The nanobody covers a largely hydrophobic helix face on its target, a DUF3786 domain-containing protein from Alphaproteobacteria, along with the neighboring strand and loop at the target's N-terminus. All structures here were computed, and every change in binding is a model's prediction about the interface, with nothing measured.

Target sequence: MIVGDCRVFAIESGITEAVENLSQLALGFFVIYVGGRAFGVRQPDASMLGCSFNAVEYRLQRRGTHVAPIPDDVPAAEVAAAYLDAFYRDTARTDYFGISRHQFVDALQSSGAIWAPDGDEAFDDGSHILQFDVDSRVRIIAFLNTGAPDDLPQTISEEWMGADLFYAIVSGWKTLFSMERTNRLKAITTRPPAV

Starting nanobody: EVQLVESGGGLVQAGGSLRLSCAASGFTFGILLAYWYRQAPGKEREWVAAITSGGSTLYADSVKGRFTISRDNSKNTVYLQMNSLKPEDTAVYYCNVLVALSRDEAGEYWGQGTQVTVSS

In silico complex, binder last:
Amino acid sequence: MIVGDCRVFAIESGITEAVENLSQLALGFFVIYVGGRAFGVRQPDASMLGCSFNAVEYRLQRRGTHVAPIPDDVPAAEVAAAYLDAFYRDTARTDYFGISRHQFVDALQSSGAIWAPDGDEAFDDGSHILQFDVDSRVRIIAFLNTGAPDDLPQTISEEWMGADLFYAIVSGWKTLFSMERTNRLKAITTRPPAV
Amino acid sequence: EVQLVESGGGLVQAGGSLRLSCAASGFTFGILLAYWYRQAPGKEREWVAAITSGGSTLYADSVKGRFTISRDNSKNTVYLQMNSLKPEDTAVYYCNVLVALSRDEAGEYWGQGTQVTVSS
């Protein structure tokens, strides 16, 4: 199931097995397309999709608040490099666009700009996705943490798009995923018990 | 101004077929998502089928294997092919679309509905 335009921004998911547990929801995959690149593990058993659904729901509920103190004219490559430095590499860098490392980490975490955080199995391919609300627009920066810093620029995708269109795609995915999961649960519950 | 025109409804005998159309106009970027819903007299509106921008399809259990949703992007039209029709398929069928109005805006729209009547 793909919602949006993969050349710009889209969400793709697949359900392998729907489950009744509301924290898990389904076994499958959840992948985000930014600028024609796919981010996430596209495998039938990549993750339980409860985390993916909750992240979408949080993002929709908090529309307009994903704001961090990063100037709009900072290139996506510099934002991605600063992110990986602050969260994983702990170099001697002390300035992050006019604030401290601690302030930078706190701002990204508290704003909810981090869509694909570390520990989400859907993004175990090393994918990182930052989404910012910028007035009537959204900035999406996606990249990979490959462990090879020189490779980072080659992994970066960035898109700017209208906030209404972005959140309509995200909301549309939530609606269709919910319908698909419910439909697959009904098929399970209408089966005769095996004996 | 976005407009939806549903057509293709009517009276058909059980076991027969109908093809519904939902033609959309008044936008630049196209249909992101399309749905068919139906409402029988005295019942709540129920979802029937969905199609994504990528062409992925999803069906309610009651119509799976009998109904097929499709789209023609060149005409901005969504179709519902209904085969092996049953009296319980009798309802008003509604097209619902989420459209990209521009590079910045989206909107959700409903058609006026088309009557499908299946006689036994």

Numbering runs straight along each chain, without an antibody scheme, and all swaps are in the binder. At the start, the binder's CDR1 residues L33 and Y35 and framework W47 lay against the target helix, around L176 and M179. In CDR2, T52 and S53 hydrogen-bonded to the backbone of target I2 and G4, while L58 and Y59 met the helix at M179, E180 and N183. CDR3 covered its other end, near target L165 and A168.

The first candidate, L33F/S56Y/R103S, ranked lower than the starting design. In CDR1, F33 kept the leucine's contacts and added target I169, while Y56 in CDR2 settled against target M1. Position 103 had hardly been involved. However, binder T52 and S53 lost their hydrogen bonds to the target backbone, so the larger rings may have nudged CDR2 out of place.

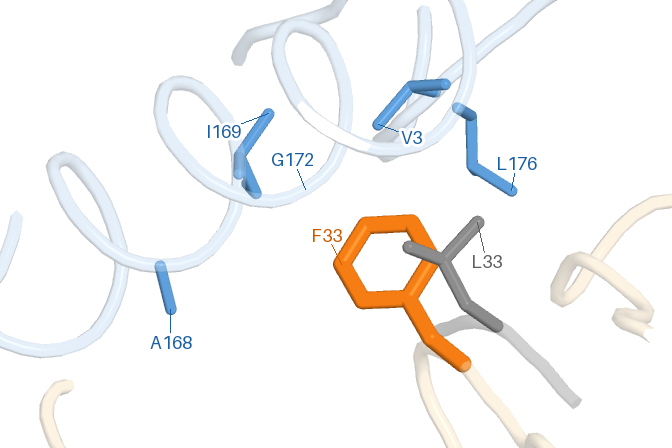
L33F beside target V3, I169, G172 and L176, with the old side chain gray, the new one orange and target residues blue. Dashes in these pictures mark polar contacts in a single prediction; the description keeps to bonds found in a majority of the models.

L98I/A100I/A106V, all in CDR3, was predicted to strengthen binding. I100 rested on target L165, which alanine had only grazed, and V106 extended its position's reach from L165 to target D164 and A168. Binder L32 picked up target A168 and I169, although I98 and L33 lost their contacts. Larger branched side chains probably covered this greasy end of the helix better. All three swaps went into the running best.

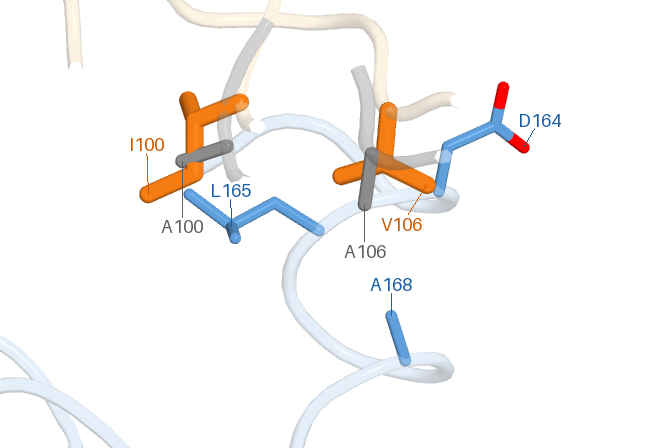
A106V and A100I with target D164, L165 and A168.

The calculation strongly disfavored S53L/S56L. In the running best, these CDR2 serines hydrogen-bonded to the backbone of target G4 and I2, respectively. Leucine has no hydroxyl, and both bonds disappeared, as did the one from binder T52 to I2. L56 still touched target M1, but L53 found no lasting partner. Losing so much polar anchoring at once was the likely cost.

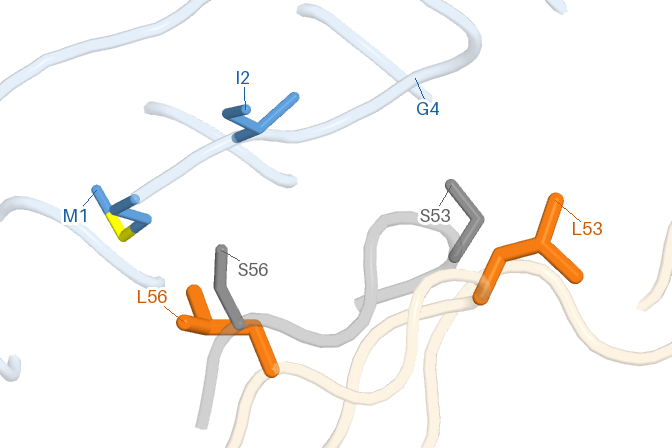
S56L and S53L near target M1, I2 and G4.

With L32M/Y35S in CDR1, the ranking was essentially unchanged. M32 kept target A168 and I169 and also reached V3 and G4, whereas the small S35 let go of target L176. The binder shifted, gaining a salt bridge from its D61 to target K186 but losing the hydrogen bonds from S56 and Y59. Gains and losses apparently canceled, and neither swap was kept.

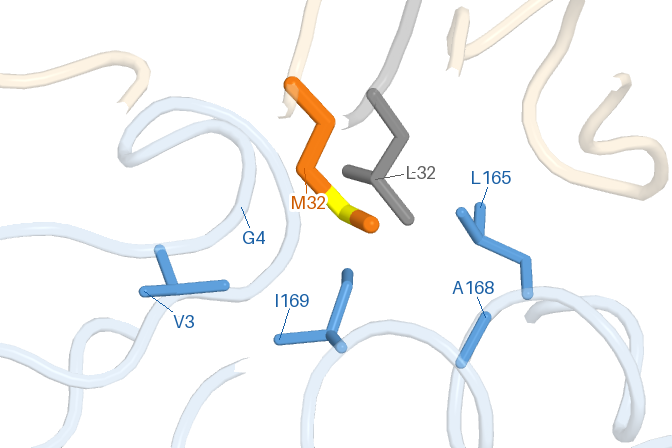
L32M among target V3, G4, A168 and I169.

G54R/L58T/Y59F in CDR2 was expected to hurt considerably. R54 leaned on target I2, and F59 kept the hydrogen bond to target N183, which uses the binder's backbone. The visible loss was at 58, where leucine had lain across target M179 and E180 and the shorter, more polar threonine only brushed them.

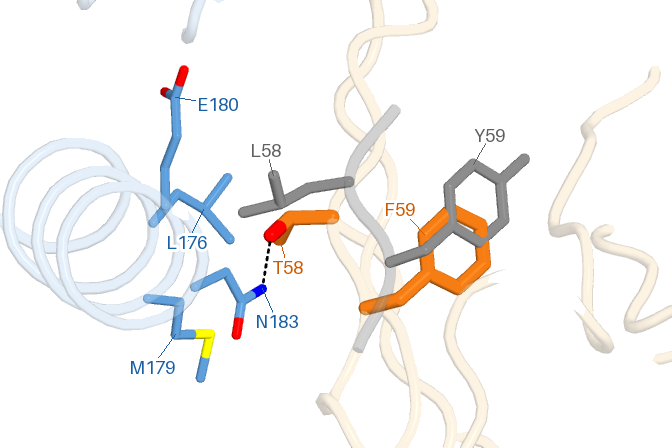
L58T and Y59F facing target L176, M179, E180 and N183.

Next, T52S/D104K/V106I ranked far lower. S52 preserved the hydrogen bond to target I2, though its packing moved from I2 to V3, and I106 touched the same residues as valine. In CDR3, D104 had sat against target G162, while the long, positive lysine merely skimmed S136 and D164. That loss may have contributed, but the contacts do not explain so large a drop.

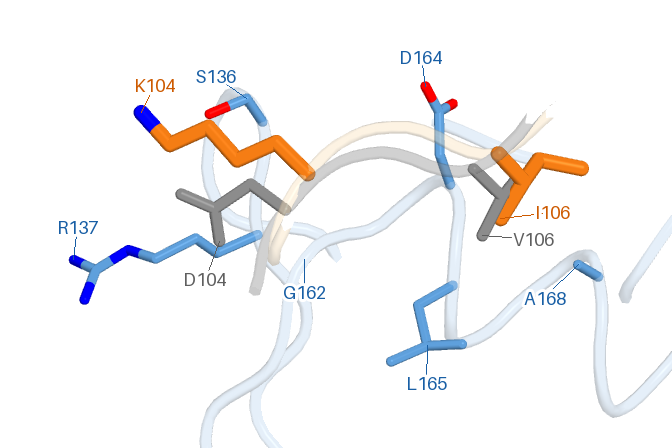
V106I and D104K around target S136, G162, D164, L165 and A168.

A large loss of binding was predicted for L32I/L58I/V106A. I32 traded target A168 and I169 for L165, I58 traded target M179 for L176, and A106 was too short to keep valine's hold on target D164, L165 and A168. Isoleucine is about as hydrophobic as leucine but branches closer to the backbone, so shape may have mattered alongside the lost bulk at 106.

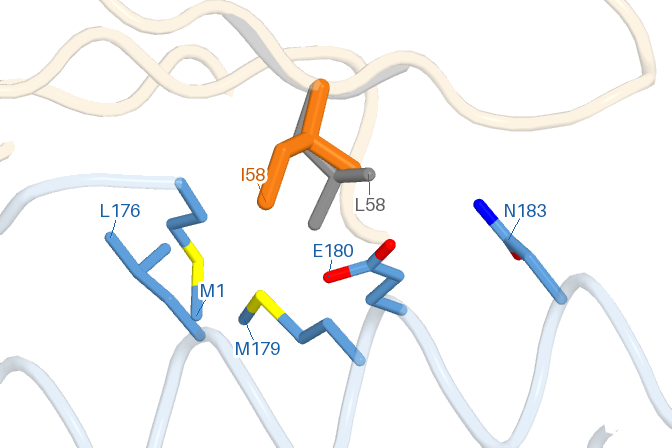
L58I beside target L176, M179 and E180.

L58F/I100H was heavily disfavored. The F58 ring kept target E180 and reached M1 and L176, but left M179, while binder Y35, T52 and S56 each lost packing contacts. H100 still met target L165, though with a more polar surface than isoleucine. Crowding by the phenylalanine and a poorer match to L165 were both plausible causes.

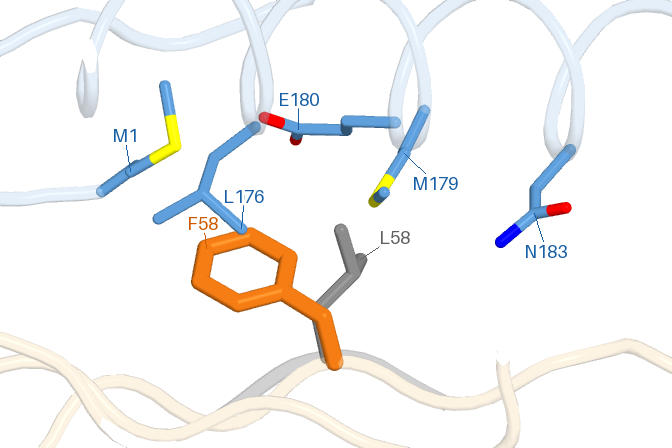
L58F with target M1, L176, M179 and E180.

The pair L58P/E105R also ranked much lower. Proline gave up the leucine's contacts with target M179 and E180 and only glanced off L176. Reversing the charge at CDR3 position 105 might have attracted target D164, but arginine stayed as marginal as glutamate had been. Suspicion therefore fell mainly on proline, which is short and also constrains the backbone.

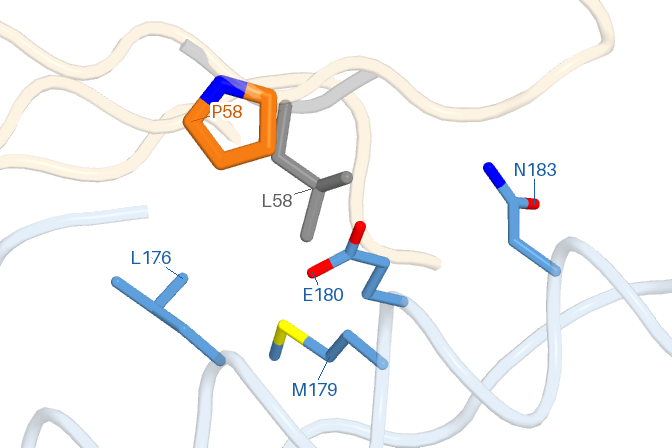
L58P opposite target L176, M179 and E180.

I100P/L101Y/V106A was predicted to weaken binding sharply. P100 remained on target L165, and position 101 had no consistent partner as either leucine or tyrosine. A106 again lost most of valine's coverage of the helix, and binder E105 came close to the like-charged target D164. Thinner packing, perhaps with a CDR3 reshaped by proline, could account for this.

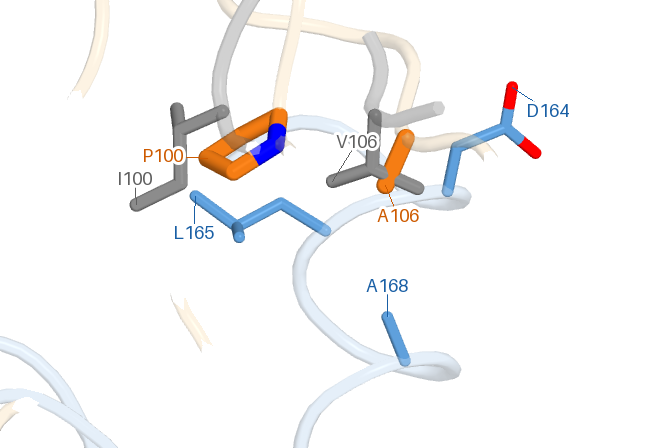
V106A and I100P against target D164, L165 and A168.

Y35D/Y59L ranked below the running best. L59 retained the backbone hydrogen bond to target N183, but D35 scarcely reached target L176, where tyrosine had rested. Since the earlier candidate with S35 had lost that contact and held level, placing a charge beside a hydrophobic patch may have been the extra penalty.

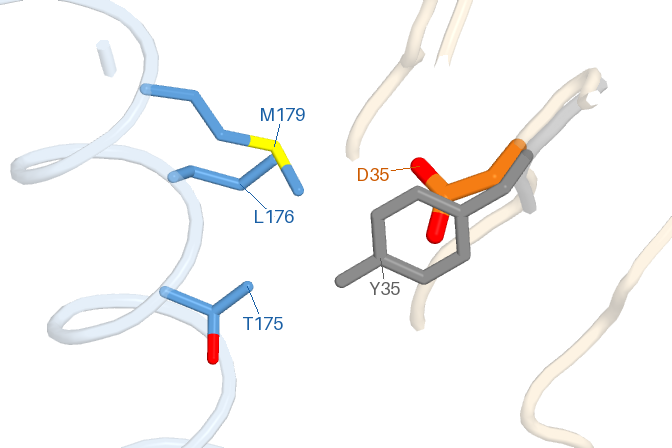
Y35D near target T175, L176 and M179.

For L32G/I100V/D104Y, the calculation came out strongly against. The old residues had covered target A168 and I169, L165, and G162, respectively. The model could not place this variant reliably, so its new contacts are unknown. Removing hydrophobic bulk at two positions while adding a large ring at a third could have spoiled the fit.

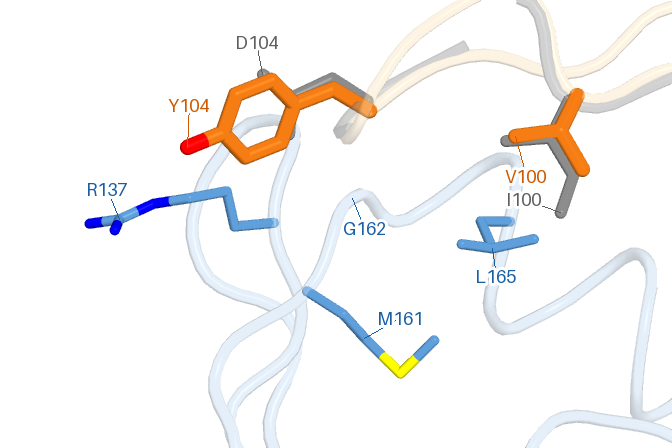
D104Y and I100V in the region of target R137, M161, G162 and L165.

S53L/Y59D was expected to help. L53 gave up the serine's hydrogen bond to target G4 and only lightly met G4 and D5, while D59 kept the backbone bond to target N183. Binder T52 and S56 each lost some packing, so the contacts do not explain the gain. Still, S53L was evidently tolerable here, which suggests that its earlier failure owed more to S56L or to that pairing. Both swaps joined the running best.

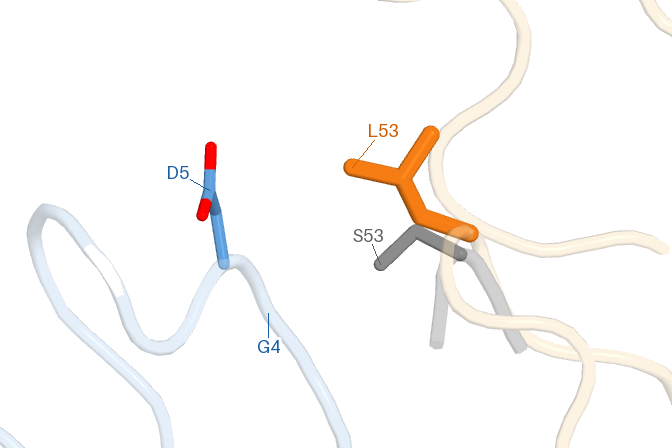
S53L next to target G4 and D5.

S56I/D104G/V106I ranked far lower. Beforehand, S56 had hydrogen-bonded to target I2, D104 had lain against target G162, and V106 had covered target D164, L165 and A168. No trustworthy arrangement emerged for the variant. Isoleucine cannot supply the serine's hydroxyl and glycine may have loosened CDR3, but these explanations remain conjecture.

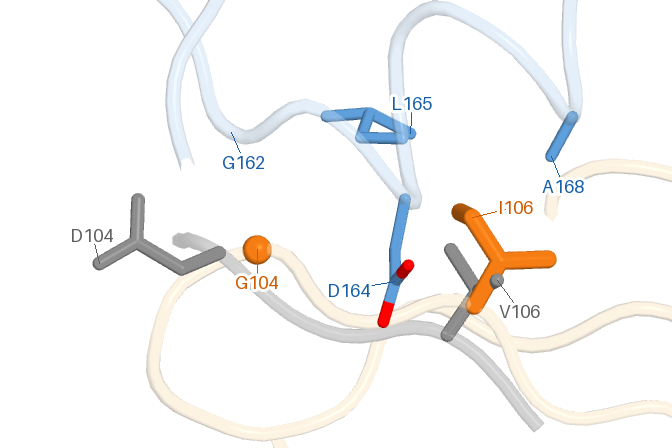
V106I and D104G near target G162, D164, L165 and A168, with the variant overlaid on the earlier design's pose.

The calculation favored G54A/G55E. Neither CDR2 glycine had engaged the target consistently. The new methyl group of A54 lay on target I2, while E55 stayed clear of the interface. Binder T52 now packed against target I2 and V3, and S56 regained M1. Replacing two flexible glycines may have steadied the loop against the strand, and both swaps were carried forward.

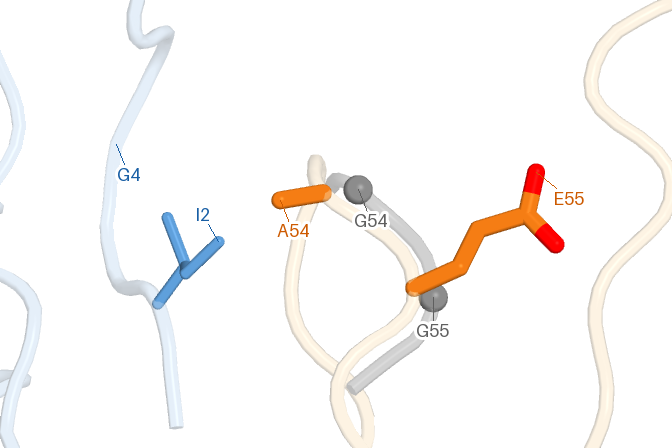
G54A and G55E by target I2 and G4.

Y35F/D104L left predicted binding about where it was. F35 kept target L176 and added M179, suggesting that the tyrosine hydroxyl was dispensable. L104 exchanged the aspartate's contact with target G162 for glancing ones there and at S136, R137 and D164. The two changes may have offset each other, and neither was kept.

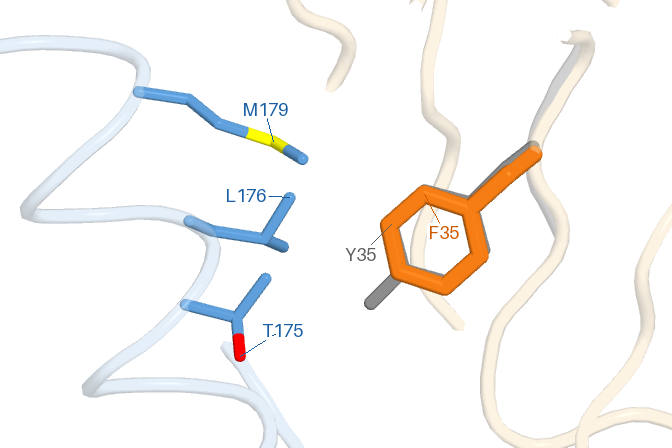
Y35F with target T175, L176 and M179.

The best design overall carried S53L/G54A/G55E/Y59D/L98I/A100I/A106V. It ranked far above the start, with a confidently predicted interface.

Final nanobody: EVQLVESGGGLVQAGGSLRLSCAASGFTFGILLAYWYRQAPGKEREWVAAITLAESTLDADSVKGRFTISRDNSKNTVYLQMNSLKPEDTAVYYCNVIVILSRDEVGEYWGQGTQVTVSS

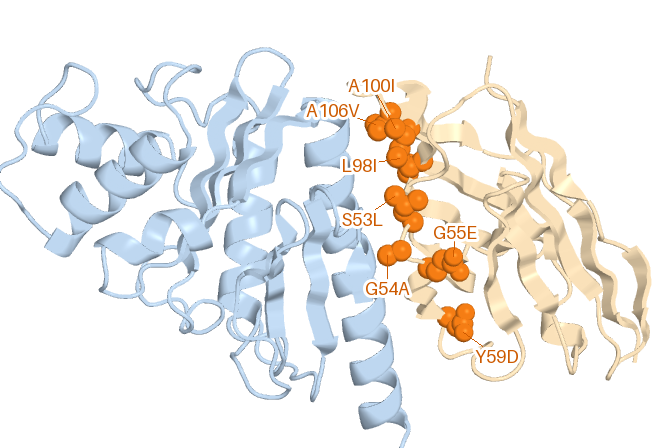
The whole final complex, with the target pale blue, the binder pale orange and side chains that differ from the start as orange spheres.

For this target, the predictions favor medium-sized hydrophobic side chains along the helix, though swaps always came in groups and single-position preferences are inferences. Binder I100 and V106 cover the end around target L165, L32 covers A168 and I169, an aromatic residue at 35 meets L176, and W47 meets M179. Leucine at 58 lies across target M179 and E180, and every candidate that replaced it ranked far lower.

At the target's N-terminal strand, the predictions favor small residues, with the hydroxyl-bearing T52 and S56 bonding to the backbone of I2 and A54 packing beside them. Binder position 53 could do without its hydrogen bond, and 59 held target N183 through its backbone with several different side chains, aspartate being the one retained.

The calculations argue against replacing L58 or I100, putting bulky hydrophobics at 56, moving from valine to alanine or isoleucine at 106, or placing a negative charge at 35. Aspartate against target G162 is the safer choice at 104, where only the candidate with leucine held level.